A binder for this putative oxidoreductase has to cover aliphatic and aromatic side chains spread over helices and loops, while accommodating the charged groups and exposed backbone that lie among them. All structures and binding outcomes described here are computed, and none is measured.

Target sequence: MENVKDKVVLITGATSGIGEATARCLAANGAKVVLSGRREDRLLQLAKELQDQAIYLKSDVTKVEDMLALVKLAKEKWGKIDVLFANAGIMPAGKMAEGDHKGWMNMIDINIKGVLNAMYAVIPEFYAQNSGHVIVTSSRAGTTLVPGNAIYCGTKHFVKVMLQSFNSETNQDGKQIRTTTIYPGAIKTELLNTVAENEHKKAVEGFYEQFGLEPEVIANAVLYAISQPDGVDVSDLVIRPTFEG

Starting minibinder, 92 residues: MFSYYYDPDDDPDDVLVRALFFDLEQEFYGRYGGNEASIDAFLGNFSVELVELMAKALEDFKAEHDEANAGVDFSNLQNVIDALRRFLRKQQ

Structure prediction before any mutation:
Amino acid sequence: MENVKDKVVLITGATSGIGEATARCLAANGAKVVLSGRREDRLLQLAKELQDQAIYLKSDVTKVEDMLALVKLAKEKWGKIDVLFANAGIMPAGKMAEGDHKGWMNMIDINIKGVLNAMYAVIPEFYAQNSGHVIVTSSRAGTTLVPGNAIYCGTKHFVKVMLQSFNSETNQDGKQIRTTTIYPGAIKTELLNTVAENEHKKAVEGFYEQFGLEPEVIANAVLYAISQPDGVDVSDLVIRPTFEG
Amino acid sequence: MFSYYYDPDDDPDDVLVRALFFDLEQEFYGRYGGNEASIDAFLGNFSVELVELMAKALEDFKAEHDEANAGVDFSNLQNVIDALRRFLRKQQ
């Protein structure tokens, strides 16, 4: 895949289904990946699988110092950073009247502040290089409204609008920095592969065989966006199961 | 549930069943706005046997948990169960 080989890609939420699938997909196409996540054992396992193509740090997107440390590590190992894939996110459900204040604050901290912290760490590098690519995981919830998901929808709308505004700024500044927003539909959870066979697993598996996407489908979209020439923005990618339409 | 995050301390079965519930709730009441004909058309894409398994998984989850610690609203869970069971009765 052209324009992917030797790209240095920071992936947040790298131990989740989409993040993990994207790390594998990009490494298989010759990219270097920098893995961010909170579960060190899963980061280590993925990094061992990808060998010379991967480095990692146990890191929390809500702590800007952790994002700065990941960029420093990338520069020490490979001399640059080319792409941020800001993918970490959470979705605790609940009606507003139920008052899950902690859940609301956690969604803002991870889905909003976590994206901003990662961007804060890479933007100075991209401006200095006059090159870069910011890719964010939004959601179908970033374009729609669903009762019981008010804060989640708000966080995914925020990152969409914020990235569009940033793209306008880089164009006005004459910087060759690309931006991409991904809007996934329902994605199969990797947890299905770890649970023993039982009737509950059967029900969930059967549903997702028809309704859900494999996370590799999103990984291929990220690969496609990066592979385009540096002057080409793949600005928005909506990817969903046919039945969601 | 895009890129669903789970607590490593959660029972994996519970995480799976909650994910199923959230996605059904989003289709039934988010996408279709509670419209019964639209919900029935959506469910008609699955085998009757699979819809039965889904209804049973949600019923078992509700029976096995205290609402305070289930991580889901039991009223919303019951609405999804009722919609699945209403569909199944039409298939008999």

In the starting model, binder helix 1 runs across target Leu191, Val204, Phe207 and Tyr208. Helix 2 meets target Phe211 and Phe243, and helix 3 lies along target His200 and Ala203. Mutations always refer to the binder, and each variant is made from the running best, initially the starting design.

F22W/F42Q/L53Y is predicted to bind more weakly than the start. Binder Phe22 originally rests on target Ala93, binder Phe42 on target Phe207 and Phe211, and binder Leu53 on target Ala203. The variant cannot be placed reliably, so a cost from exchanging an aromatic ring for a polar amide is only one possible explanation.

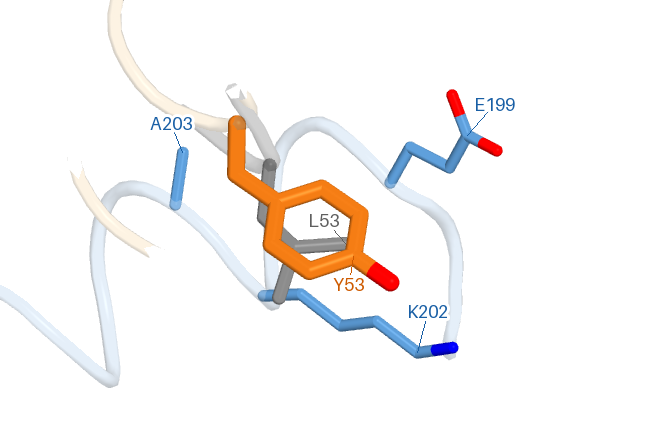
L53Y is shown near target Glu199, Lys202 and Ala203, with the old side chain gray, the new one orange and target residues blue. Throughout, dashed lines are the polar contacts of just the one model drawn; a bond that most other predictions lack is treated as absent in the text.

With L24W/M54I/D73Y, predicted affinity decreases. Binder Leu24 and Met54 both lie against target Phe207 beforehand, and binder Asp73 sits near the like-charged target Glu98. A bulky indole and a branched isoleucine may disturb the fit around that phenyl ring, but the new pose is too uncertain to tell.

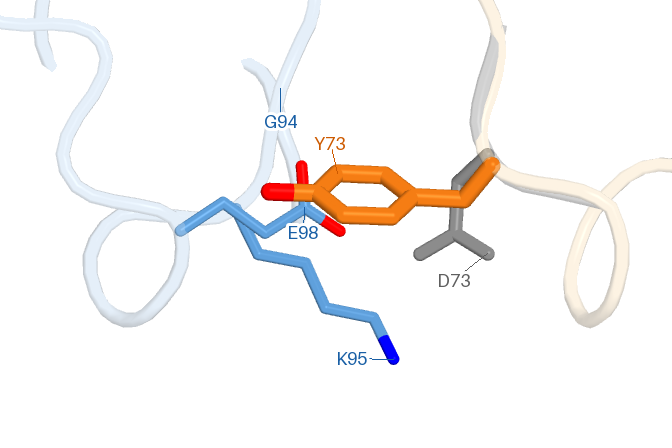
D73Y is shown with target Gly94, Lys95 and Glu98, the variant superimposed on the earlier design's pose.

A41R leaves predicted affinity essentially unchanged. Neither alanine nor arginine at this helix 2 position keeps a consistent contact with the target, and the start remains the running best.

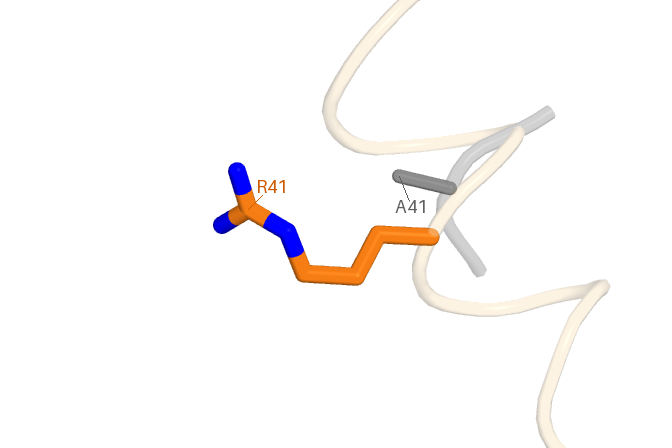
A41R is shown with no target residue near enough to draw.

V15M/F22H/F42W is comparable to the start by the score and is not retained. Binder Met15 and His22 keep their predecessors' contacts with target Leu191 and Ala93, respectively, while binder Trp42 adds target Phe243 to Phe207 and Phe211. Elsewhere, binder Phe2 reaches target Tyr152, but the backbone of binder Ala19 loses its hydrogen bond to target Tyr208. Gains and losses may cancel.

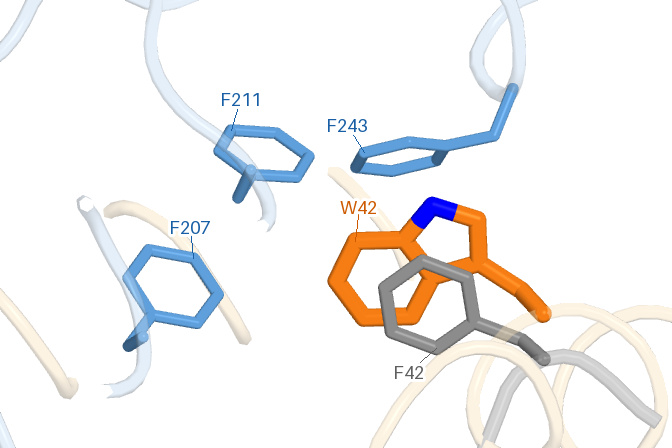
F42W is shown with target Phe207, Phe211 and Phe243.

For L20R/Q26P/D73H, predicted affinity falls steeply, and no dependable pose emerges. Binder Leu20 normally covers target Val204 and Phe207, a nonpolar surface poorly suited to arginine. Binder Gln26 touches target Val146, and proline here could distort helix 1. Neither effect can be separated from the loop mutation near target Glu98.

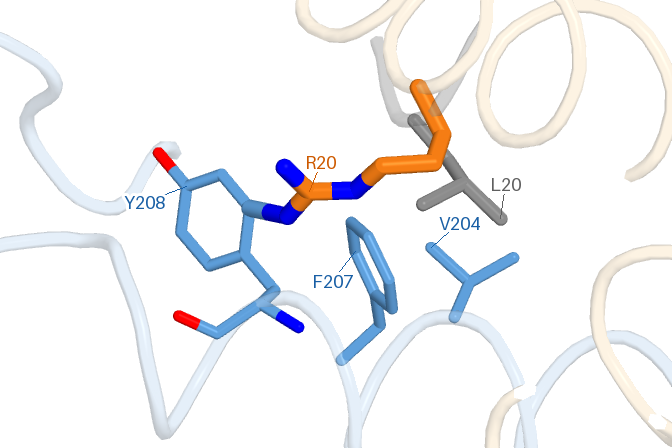
L20R is shown with target Val204, Phe207 and Tyr208.

R31Y is predicted to bind more tightly and becomes the running best. Binder Arg31, in helix 1, forms a salt bridge with target Glu244 but also lies near the positive target Arg140. Tyrosine instead sits against target Leu145, with a hydrogen bond between their backbones, and binder Glu27 gains a hydrogen bond to the backbone of target Gly245. In this setting, the new contacts and reduced repulsion may outweigh the lost ion pair.

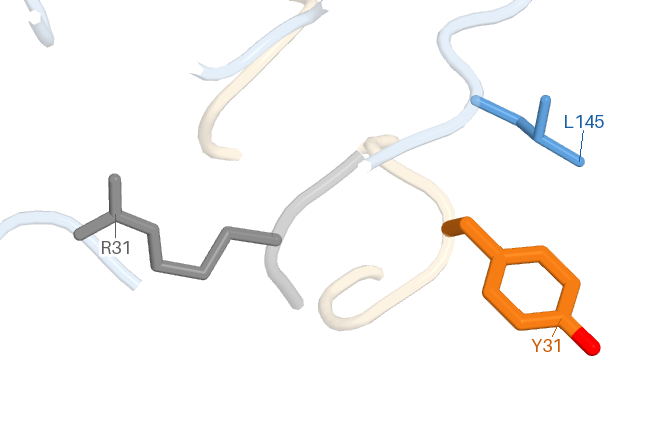
R31Y is shown with target Leu145, the old binder superimposed on the new pose.

D13L/Y31R/D73S has a strongly positive predicted effect and is carried forward. In helix 1, binder Asp13 hydrogen-bonds to target Asn198 and His200, whereas leucine nestles among target Val195, His200 and Lys201, plausibly burying more nonpolar surface. Binder Ser73 gives up a salt bridge to target Lys95 but replaces repulsion from target Glu98 with a hydrogen bond. The restored binder Arg31 lies near target Arg240, and binder Tyr5 gains a backbone hydrogen bond with target Gly89. No single mutation can be credited.

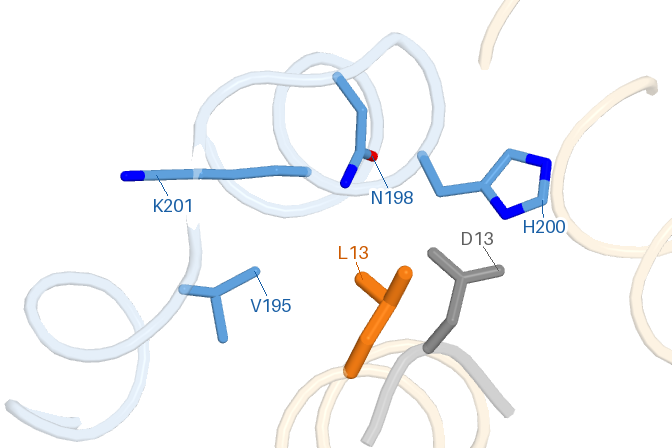
D13L is shown with target Val195, Asn198, His200 and Lys201.

Predicted affinity holds about level with A19Y/E67M/S75T, so the running best stays. Binder Tyr19 adds packing against target Met91 and Thr189, and binder Met67 touches target Glu98 without the former charge conflict. However, binder Thr75 hydrogen-bonds to target Lys95 in place of Glu98, and binder Ser73 also loses its bond to that glutamate, perhaps offsetting the gains.

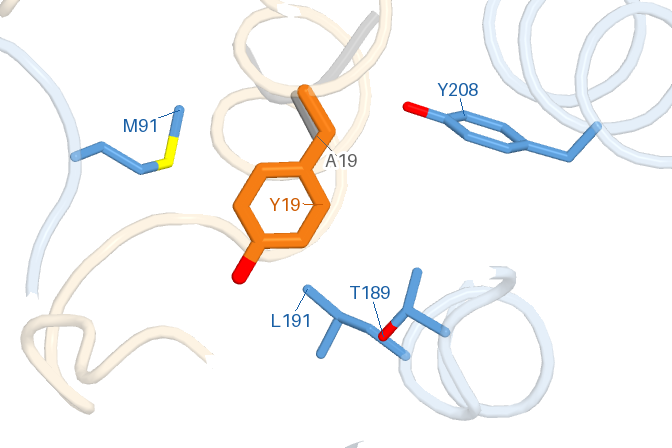
A19Y is shown with target Met91, Thr189, Leu191 and Tyr208.

L24K is predicted to bind much more weakly. Binder Leu24 presses against target Phe207 from helix 1, and the lysine variant has no trustworthy placement. Because this mutation stands alone, the loss belongs to position 24, probably reflecting the cost of bringing a charge into a hydrophobic contact.

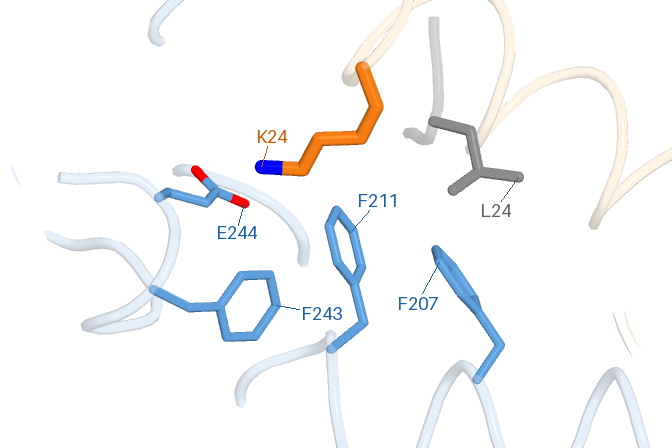
L24K is shown with target Phe207, Phe211, Phe243 and Glu244.

V17E/F42P/L53I is far inferior by the score, and its binding geometry is unresolved. In the running best, binder Val17 only grazes target His200 and Val204, binder Leu53 meets target Glu199 and Ala203, and binder Phe42 engages target Phe207, Phe211 and Phe243. Proline removes that aromatic side chain and may disrupt helix 2, although the other mutations could contribute.

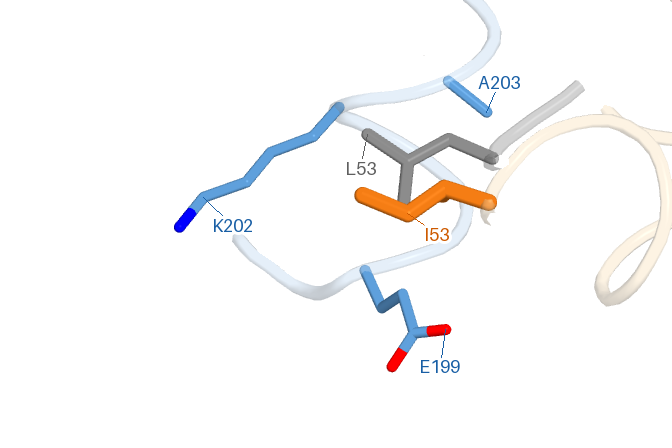
L53I is shown with target Glu199, Lys202 and Ala203.

With Y5T/L20V/F42R, predicted affinity decreases sharply. Binder Thr5 preserves the loop's backbone bond to target Gly89 but loses tyrosine's packing against target Arg38, Ile90 and Ile110. Binder Val20 still reaches target Val204 and Phe207 and adds Tyr208. Binder Arg42 bonds to the backbone of target Phe243 yet packs only against Phe211. Diminished aromatic packing in both regions is a plausible cause.

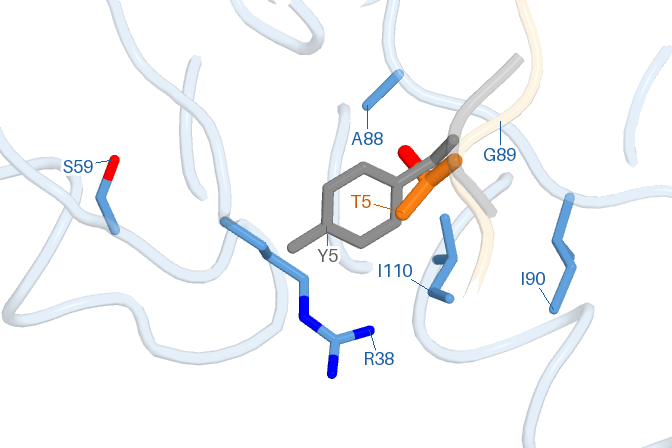
Y5T is shown with target Arg38, Ala88, Gly89, Ile90 and Ile110.

The predicted effect of L13F/Q26S/L53R is strongly negative. Binder Phe13 keeps target Val195 but shifts from His200 and Lys201 to Ala196 and Asn198, while binder Ser26 makes only marginal contact. In helix 3, binder Arg53 gains a salt bridge to target Glu199 but also approaches target Lys202, whose positive charge may undercut the benefit.

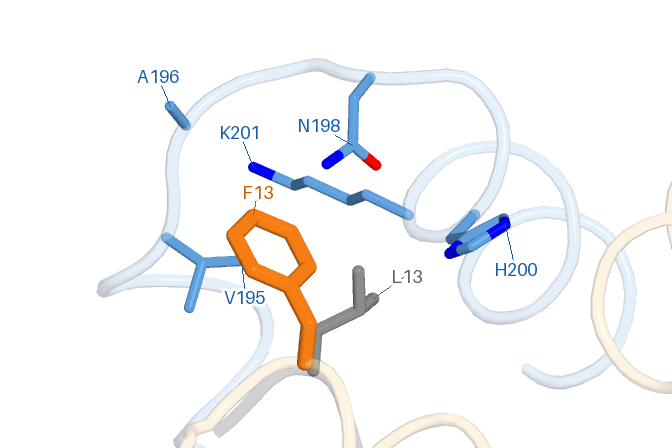
L13F is shown with target Val195, Ala196, Asn198, His200 and Lys201.

Y4L/A19I/F42Y is predicted to bind far more weakly. Binder Leu4 touches target Met91 instead of Gly89 and Ile90, and binder Ile19 adds packing against target Met91 and Tyr208. Binder Tyr42 retains target Phe243 but loses Phe207 and Phe211. Its hydroxyl may suit this nonpolar cluster poorly, though the variant does not isolate that effect.

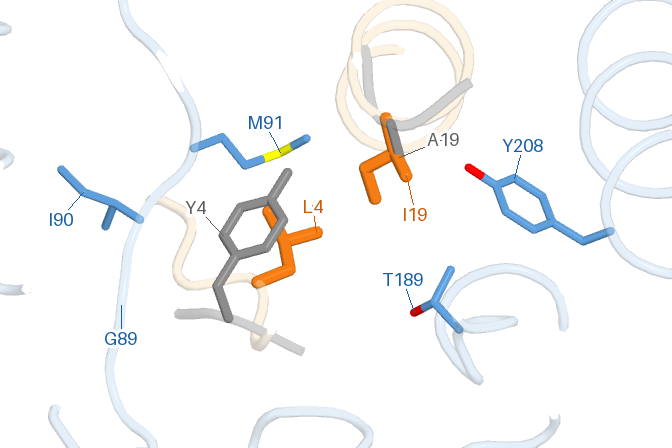
Y4L/A19I is shown with target Gly89, Ile90, Met91, Thr189 and Tyr208.

Predicted affinity falls with A57L/D60A/S75N. In helix 3, binder Leu57 extends its contact from target His200 to Ala203, but binder Ala60 cannot supply aspartate's hydrogen bond to that histidine. Binder Asn75 loses serine's bond to target Glu98, and binder Tyr5 loses its backbone bond to target Gly89. The extra packing apparently does not repay these polar losses.

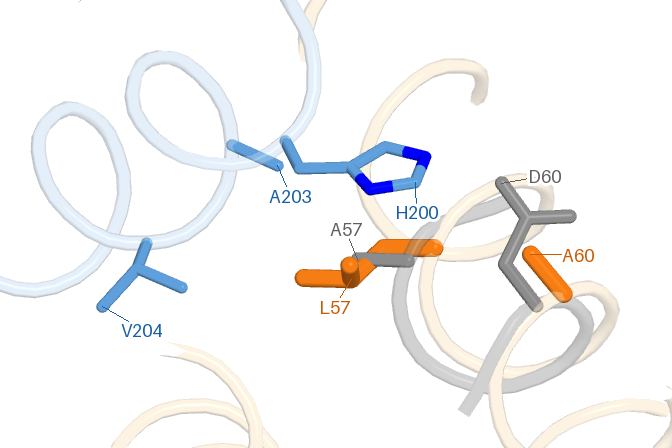
A57L/D60A is shown with target His200, Ala203 and Val204.

Predicted affinity rises with E27D/Y29S/A41R, which becomes the running best. The shorter binder Asp27 keeps the salt bridge to target Arg140 and exchanges contact with target Phe211 for Glu244, despite their like charges. Binder Ser29 and Arg41 merely brush the target. Nearby, binder Gln26 settles against target Arg140, and binder Arg31 gains contact with target Glu244 and a hydrogen bond to the backbone of Gly245. The benefit may come from this local rearrangement.

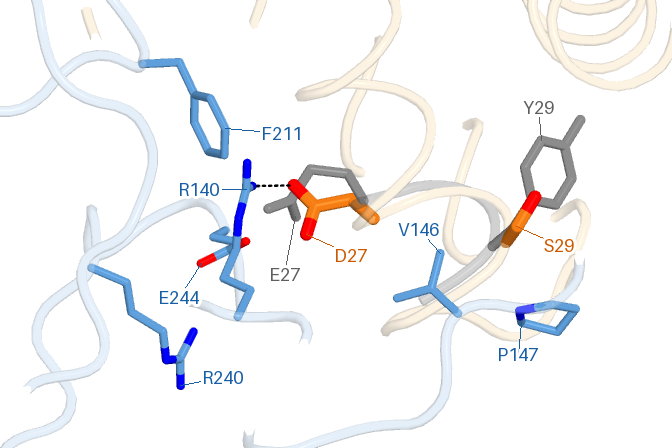
E27D/Y29S is shown with target Arg140, Val146, Pro147, Phe211, Arg240 and Glu244.

M1E/D23W/E25H is greatly inferior by the score. Binder Asp23 forms a salt bridge with target Arg140 and a hydrogen bond with Tyr208, and tryptophan forfeits both while still packing against target Ala186 and Phe207. Binder Glu1 loses methionine's contact with target Thr189, and binder His25 bonds to the backbone of target Pro147 instead of to Asn149. Removal of the position 23 carboxylate is a likely contributor.

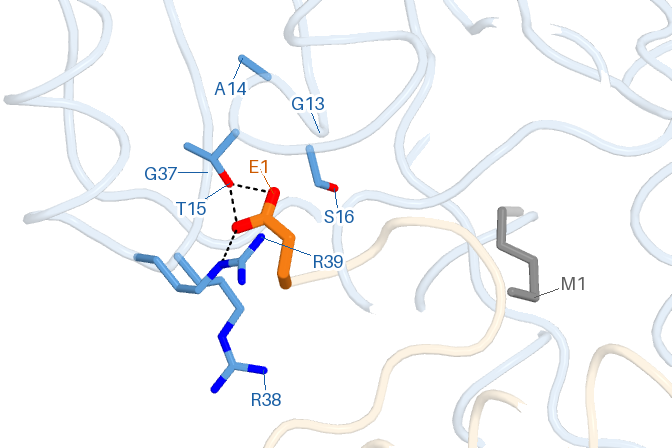
M1E is shown with target Gly13, Ser16, Arg38 and Arg39, the old binder superimposed on the new pose.

Q26E/D27E/R31Y has a negative predicted effect. Binder Glu26 adds hydrogen bonds to target Ser139 and the Arg140 backbone, and binder Glu27 remains paired with that arginine, but binder Asp23 loses its own salt bridge to it. Binder Tyr31 now leans on target Arg140, abandoning Arg240, Glu244 and Gly245. The acids may compete for one cation, and tyrosine's earlier advantage may depend on its neighbors.

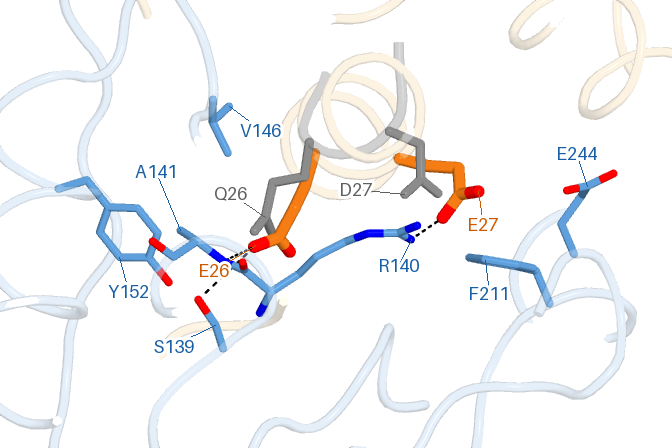
Q26E/D27E is shown with target Ser139, Arg140, Ala141, Phe211 and Glu244.

With L24E, predicted affinity decreases greatly, and the binder can no longer be positioned with confidence. Glutamate replaces the leucine that lies against target Phe207. Since lysine fares similarly, the position appears to reject charge of either sign.

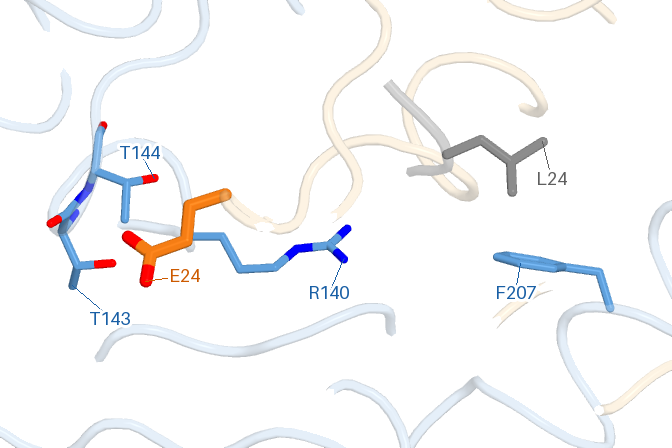
L24E is shown with target Arg140, Thr143, Thr144 and Phe207, the variant superimposed on the earlier design's pose.

The best design overall carries D13L/E27D/Y29S/A41R/D73S, with binder Arg31 as in the start. It is predicted to bind much more tightly than the starting design, and its interface is modelled with confidence.

Final sequence: MFSYYYDPDDDPLDVLVRALFFDLEQDFSGRYGGNEASIDRFLGNFSVELVELMAKALEDFKAEHDEANAGVSFSNLQNVIDALRRFLRKQQ

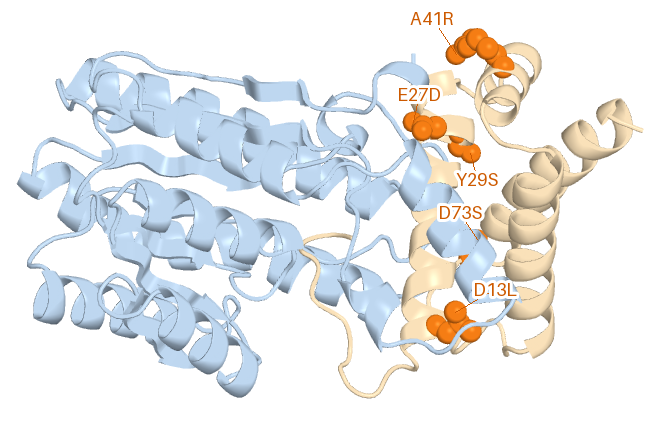
The final complex is shown with the target pale blue, the binder pale orange and the side chains that differ from the start as orange spheres.

The predictions favor a hydrophobic face on binder helix 1, with Leu13, Leu16, Leu20 and Leu24 following the target surface from Leu191 and Val195 to Val204 and Phe207. Binder position 42 appears to need a largely nonpolar aromatic ring against target Phe211 and Phe243, with phenylalanine retained and tryptophan tolerated in one combination. Binder Tyr4 and Tyr5 extend the interface to the loop around target Gly89, and binder Leu50, Leu53 and Met54 add nonpolar cover from helix 3.

Around this core, the models favor matched polar groups: binder Asp23 for target Arg140 and Tyr208, binder Asp27 for the same arginine, binder Asp60 for target His200, and neutral binder Ser73 beside target Glu98. The preferred side chain at binder position 31 seems to depend on context. Most of these preferences come from combined mutations, so the clearest thing to avoid is charge at binder position 24. The predictions also disfavor variants with arginine at binder position 20 or 42, proline within the contacting helices, or additional acid crowded around target Arg140.